# Fitting a nanobody to the helical face of a deaminase

The surface this nanobody covers is built around a helix near the target's N-terminus, with a second helix on one side and a strand and loop on the other. The target is a CMP/dCMP-type deaminase domain-containing protein from Eurotiomycetes. All structures and binding effects here come from computation, not experiment.

The target sequence: MTTELSTHLHYLSQCLALAACSPPKPTNFRVGAILLLRRYPTASDPDPDQQTTLDDRVLSTGYTLELRGNTHAEQCCLSKYASHHGVLEEDVGIPLQQERGDDPHAKIVMYVTMEPCGERLSGNKACATRIVETRRNGRGGIDRVYFGVKEPGTFVGESQGCKMLDAARVGWELVEGMEDEILKIAKAGHGLGEGGTNVDDISAEERQRQEEMPRNPKKRMMEI

The starting nanobody: QVQLVESGGGVVQPGRSLRLSCAASGFTGSWGFMGWYRQAPGKQRELVAYIIVAADIIRYADSVKGRFTISRDNSKNTMYLQMNSLKPEDTAVYYCARTAPSIILTEYWGQGTQVTVSS

Predicted structure:
């Protein structure tokens, strides 16, 4: 097992534990995310007995519905980081660049149990967009995303999130080996939707039912 | 202060069994992740088996599936690794690790217990 694969499985297991904190809902996948600073050793490191050792520091975590509203894990992760640093989410590239300092081998990495969504029918900003926007105005931001499961087969077959990451030159990798346990947790409260698309896609009837619940998205926005 | 203490390591012949224990003390919350890792000489530490507590999920590395069993006894705050049909390739220092999901991912690690499989 490679050093990176072992590390990826470690963090995705932690993301899975975070996902298990999410309340099961019929219309949400339970997802977990971790944002971290990773320092890679350089080729000039003279210690041949030092295996490729990653120096990792967790910057933030998130899980589905951790924050008020219909919030995705990636959104919660970035919003908490922004709040901790006293910036708007669109400006997290500033403190993220400060985390790197002058180290060209320092990378900002996100682990997430499921592929970041590329579109939300609710009109809310997609998680792939949020990830890309961390790099706005050349400030730096997320360099790489690792995930354990591509979009579930209940959605029409396109990977819009990964196309958006590619266009913004954000690296990504599907980490194999955890698909079954990720899907079990992700779908715990979710029935398989007929004609489903992405994780925000629900029937008009189900959307109306959710809007009548105590945490109606319009009420949530007005309560802010 | 959280402490994790591994025990049950030793030297055994190929094909034999060992049972490792990891006792935890000093923790007052709920564990989210409990895992066994191993590190062979000159190799990277690797995840061997884990439990996601809230979801009742148990997973094993492919190299140990069908031979190793992870379990726990909540009344003793102890996690176990039953290792059957041991092979020389299983020779390593075995570590237990735990993470609490309600804290910024503080990882707690034991000091390790040596397992040696040789004739």
């Amino acid at each position: 097992m490679t050093t990176e694969l072992s590390t990826h499985l470690h963090y995705l297991s932690q993301c899975l534990a975070l996902a298990a904190c999410s309340p099961p809902k019929p219309t949400n996948f339970r997802v977990g995310a971790i944002l971290l600073l990773r320092r890679y050793p350089t080729a000039s490191d003279p210690d041949p007995d030092q295996q490729t050792t990653l120096d990792d520091r967790v910057l933030s975590t998130g899980y589905t519905l951790e924050l008020r509203g219909n919030t995705h894990a990636e959104q919660c992760c970035l919003s908490k980081y922004a709040s901790h640093h006293g910036v708007l989410e669109e400006d997290v590239g500033i403190p993220l660049q400060q985390e790197r300092g002058d180290d060209p081998h320092a990378k900002i990495v996100m682990y997430v149990t499921m592929e970041p969504c590329g579109e939300r029918l609710s009109g809310n900003k997609a998680c792939a967009t949020r990830i890309v926007e961390t790099r706005r105005n050349g400030r730096g931001g997320i360099d790489r995303v690792y995930f354990g499961v591509k979009e579930p087969g209940t959605f029409v077959g396109e990977s819009q999130g990964c196309k958006m990451l590619d266009a913004a030159r954000v690296g990504w990798e599907l980490v194999e080996g955890m698909e079954d346990e990720i899907l079990k947790i992700a779908k715990a409260g979710h029935g398989l939707g007929e004609g489903g698309t992405n994780v925000d896609d629900i029937s008009a009837e189900e959307r109306q039912r959710q809007e009548e619940m105590p945490r109606n998205p319009k009420k949530r926005m007005m309560e802010i | 202060q959280v402490q994790l203490v591994e025990s049950g390591g030793g030297v055994v012949q190929p094909g034999r069994s060992l049972r490792l224990s990891c006792a935890a003390s000093g923790f007052t919350g709920s564990w989210g992740f409990m895992g066994w890792y191993r590190q062979a000489p000159g190799k990277q530490r690797e995840l061997v088996a884990y439990i996601i507590v809230a979801a009742d999920i148990i997973r094993y590395a492919d190299s140990v599936k069908g031979r190793f069993t992870i379990s726990r006894d909540n009344s003793k705050n102890t996690m176990y690794l039953q290792m059957n049909s041991l092979k020389p390739e299983d020779t390593a220092v075995y570590y237990c690790a735990r993470t609490a999901p309600s804290i910024i991912l503080t990882e707690y690690w034991g000091q390790g217990t040596q397992v040696t499989v040789s004739s």

Numbering runs sequentially along each chain, not by an antibody scheme. Each trial makes one substitution in the nanobody and is compared with the best design so far, called the reference.

## Along the N-terminal helix

P101 in CDR3 rests against target C21. What does P101G do, exchanging a rigid ring for flexible glycine? Predicted binding is essentially unchanged, and the starting design stays the reference. Glycine makes no lasting contact, while the nanobody's Y37 gains packing against target H10. The proline's contact seems dispensable here.

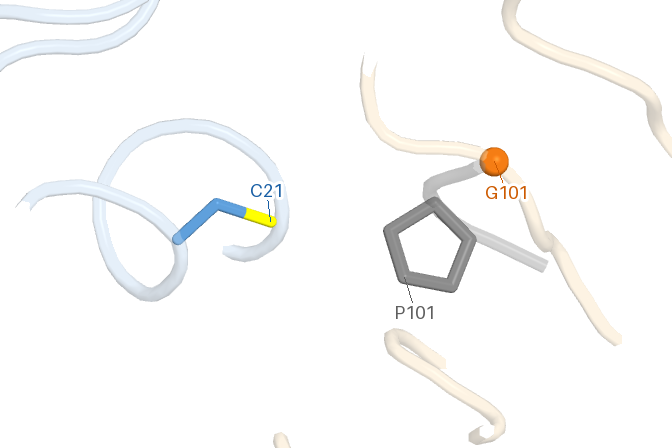
P101G beside target C21, with the old side chain in gray, the new in orange and the target in blue. In every panel, a dashed line is a polar contact in that particular model; the description keeps to bonds found in a majority of the models.

F33 in CDR1 lies against target S13 and Q14. How does F33D fare beside these polar residues? Predicted affinity falls steeply, and F33 stays. The variant cannot be placed on the target with confidence. An aromatic ring can cover even a polar stretch of helix, whereas aspartate probably covers too little and is costly to bury.

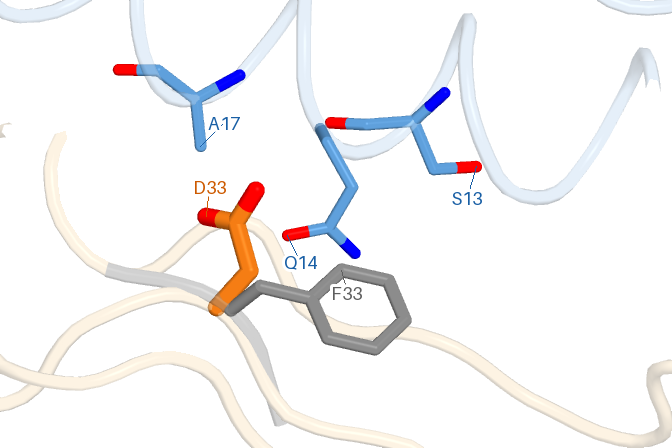
F33D laid onto the earlier design's pose, with target S13, Q14 and A17.

What about F33I, which offers target S13 and Q14 a different hydrophobic side chain? Predicted binding is again greatly reduced, with no reliable binding arrangement, so phenylalanine remains. Together, the two trials suggest that the ring's size and flat shape matter beyond its hydrophobicity.

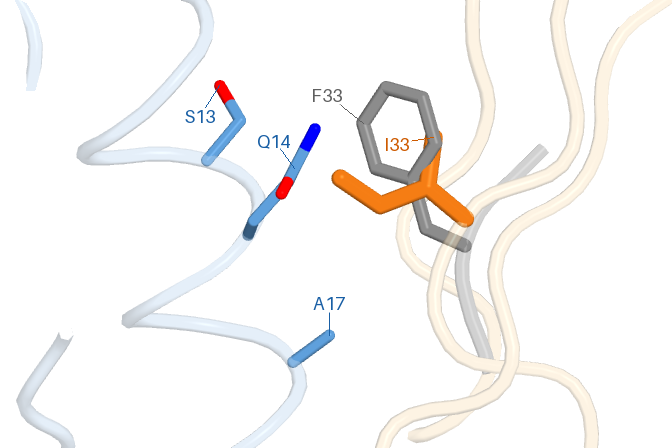
F33I with target S13, Q14 and A17.

## CDR2 and the two helices

The nanobody's A55 touches target I185 on the second helix. What follows when A55G removes its methyl group? Predicted affinity rises, and this variant becomes the reference. G55 only grazes target K184 and I185, but the backbone of its neighbor D56 gains a hydrogen bond to K184. Framework residues Y37 and W109 also gain packing against target H10. Glycine may let the loop settle into a more favorable shape.

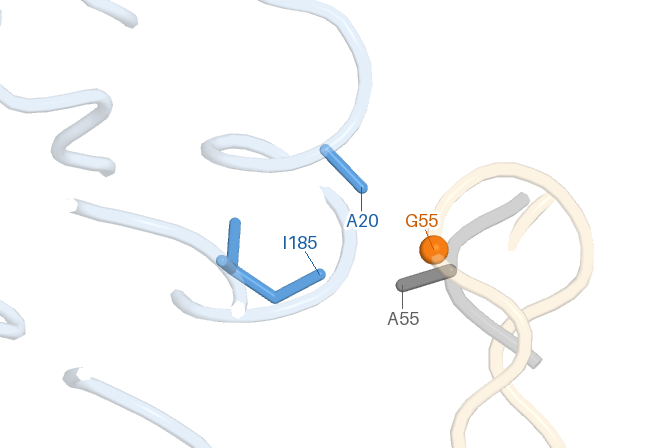
A55G with target A20 and I185.

I52 in CDR2 sits against target L16 and A17. What is the effect of I52V, one carbon smaller? The predicted effect is negative, and I52 is kept. Valine reaches the same two residues, but the D56 backbone bond to target K184 disappears. The extra bulk of isoleucine may help position the loop.

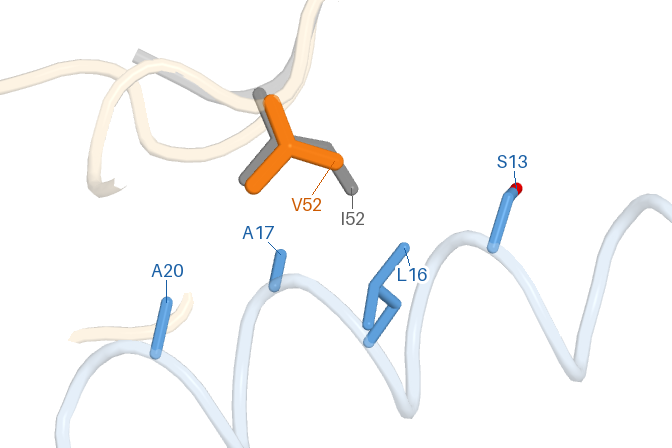
I52V with target S13, L16, A17 and A20.

## Either side of the N-terminal helix

L105 in CDR3 meets V58 on a target strand. How does L105P compare? Predicted affinity is lower, so leucine stays. Proline contacts target L18 and T61 instead, and the D56 bond to target K184 is lost. Its short ring and constrained backbone may shift how the nanobody sits.

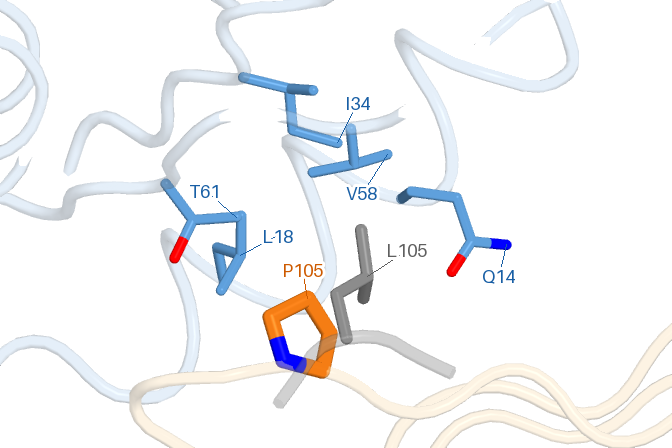
L105P with target Q14, L18, I34, V58 and T61.

Back in CDR2, A54 leans on target A20. What happens when A54V adds two methyl groups? Predicted binding is reduced, and alanine is retained. Valine still touches A20, but D56 loses its bond to target K184 and W109 its packing against target H10. A branched side chain may crowd this turn.

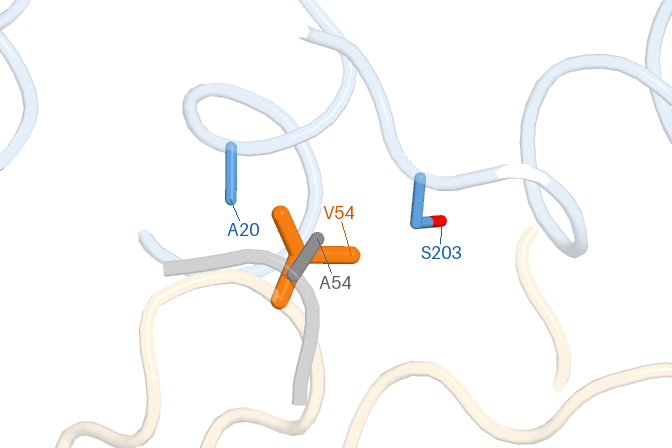
A54V with target A20 and S203.

## Polar residues on the helices

E107 in CDR3 forms a hydrogen bond with target H10. What comes of making it nonpolar with E107I? The substitution is expected to enhance affinity, and it joins A55G in the reference. Isoleucine gives up the bond and lies against target Q14. Perhaps that bond does not repay the cost of partly removing a charged group from water.

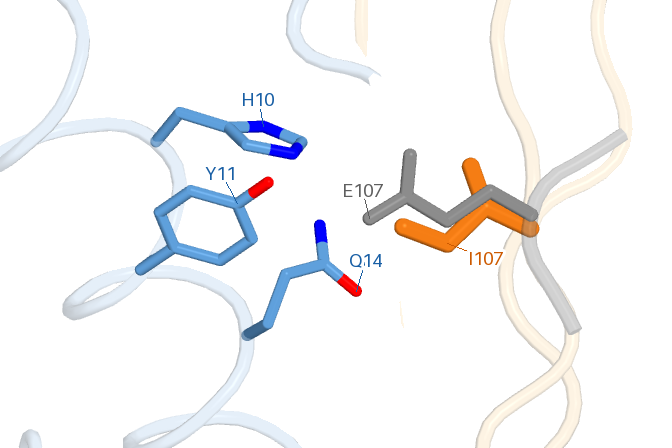
E107I with target H10, Y11 and Q14.

R59 in CDR2 lies against target E181, forms a salt bridge with it and donates a hydrogen bond to the backbone of target G177. What does R59K do, with the same charge in a different shape? Predicted binding is improved, and K59 is carried forward. Lysine keeps all these interactions, and the nanobody's Y50 gains a hydrogen bond to E181. Meanwhile, a G55 backbone bond to target K184 and the I107 contact with target Q14 drop away. Lysine's smaller tip may leave room for tyrosine to share the glutamate.

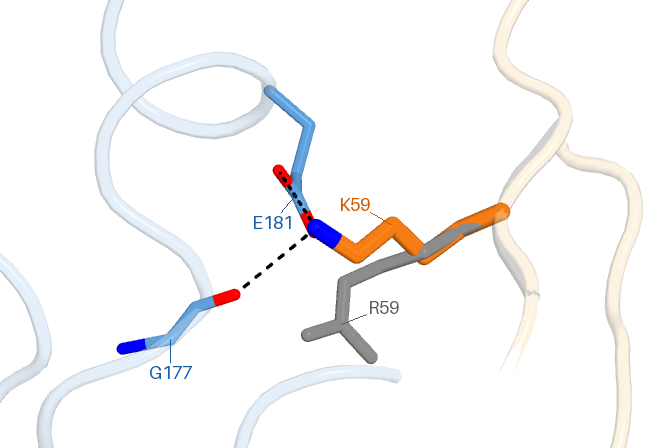
R59K with target G177 and E181, the old binder laid onto the new pose.

Y50 now spans the two helices, touching target S13 and bonding to target E181. How does Y50N fare, with a shorter hydrogen-bonding side chain? Predicted affinity is far lower, and Y50 stays. No dependable placement on the target emerges. Asparagine probably lacks both the reach and the broad packing surface of tyrosine.

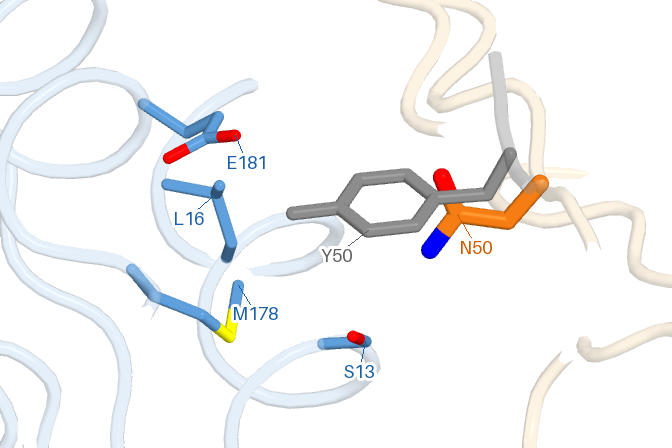
Y50N with target S13, L16, M178 and E181.

## The loops of CDR3 and CDR2

I103 in CDR3 touches target K80, while its backbone forms a hydrogen bond with target T61. What happens when I103G removes the side chain? Predicted binding stays about level, and the reference keeps I103. Glycine loses the K80 contact but preserves the backbone bond, which may be the more important interaction.

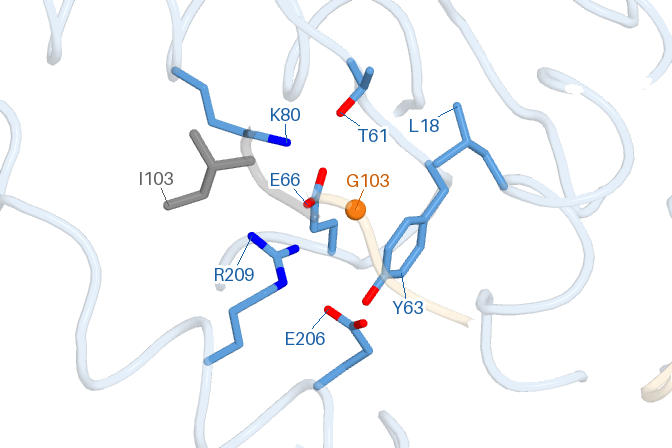
I103G with target residues including T61 and K80, the old binder laid onto the new pose.

V53 in CDR2 has no consistent contact with the target. What should we expect from V53K? The predicted effect is strongly negative, so valine remains. Lysine finds no steady partner either. The backbone bond to target K184 moves from D56 to G55, and Y37 loses contact with target L54. These shifts hardly explain so large an effect; valine may support the nanobody's own loop structure.

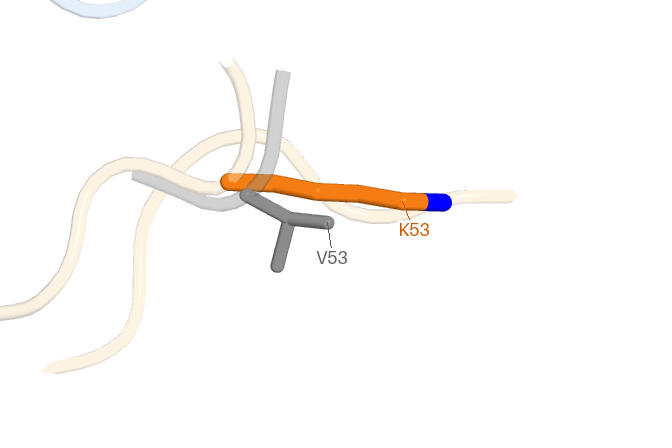
V53K, with no target residue close enough to be drawn.

In the current reference, L105 touches target Q14 as well as V58. How does the polar ring introduced by L105H suit this spot? Predicted affinity falls, and leucine is kept. Histidine merely brushes target T61, although I107 regains its contact with target Q14. Both proline and histidine lose target V58, suggesting that leucine's nonpolar reach to the strand matters.

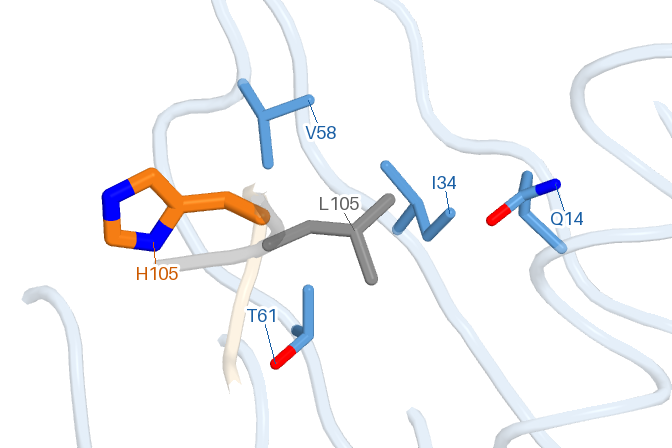
L105H with target Q14, I34, V58 and T61.

D56 in CDR2 bonds through its backbone to target K184. What does removing its negative charge with D56Q do? Predicted binding is practically unchanged, and D56 stays in the reference. Glutamine makes the same backbone bond, so the charge appears to contribute little despite the nearby lysine.

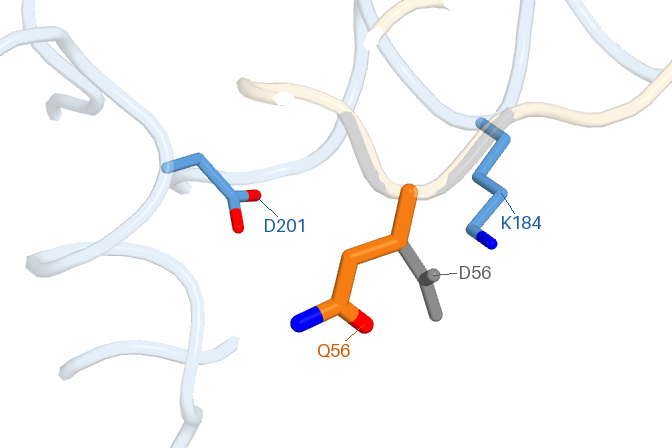
D56Q with target K184 and D201.

## The whole interface

The best design of the series carries A55G, E107I and R59K, and its predicted affinity is much higher than that of the start.

Its sequence: QVQLVESGGGVVQPGRSLRLSCAASGFTGSWGFMGWYRQAPGKQRELVAYIIVAGDIIKYADSVKGRFTISRDNSKNTMYLQMNSLKPEDTAVYYCARTAPSIILTIYWGQGTQVTVSS

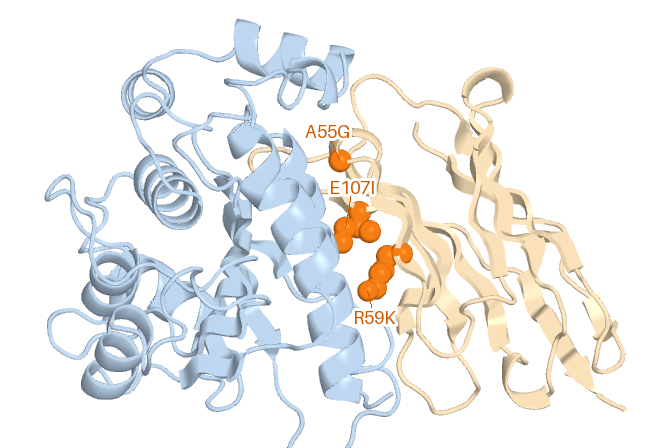
The final complex, with the target in pale blue, the nanobody in pale orange and the substitutions A55G, R59K and E107I as orange spheres.

What does this target want from a binder? Along its N-terminal helix, the predictions favor the aromatic rings of nanobody F33 and Y50, with isoleucine at 52 against target L16 and A17. They prefer leucine at 105, reaching target V58, and isoleucine over glutamate at 107. Nanobody Y37 and T99 add hydrogen bonds to this helix and I57 lies against the second, though no trial varies them.

At the second helix, the predictions favor K59 and Y50 sharing target E181, and small residues in the CDR2 turn, A54 and G55, with the backbone at 56 bonding to target K184. Nanobody positions 56, 101 and 103 each tolerate the one substitution tried. The computed results argue against a smaller side chain at 52, a larger one at 54, and proline or histidine at 105, and most strongly against losing either aromatic ring or putting lysine in place of V53.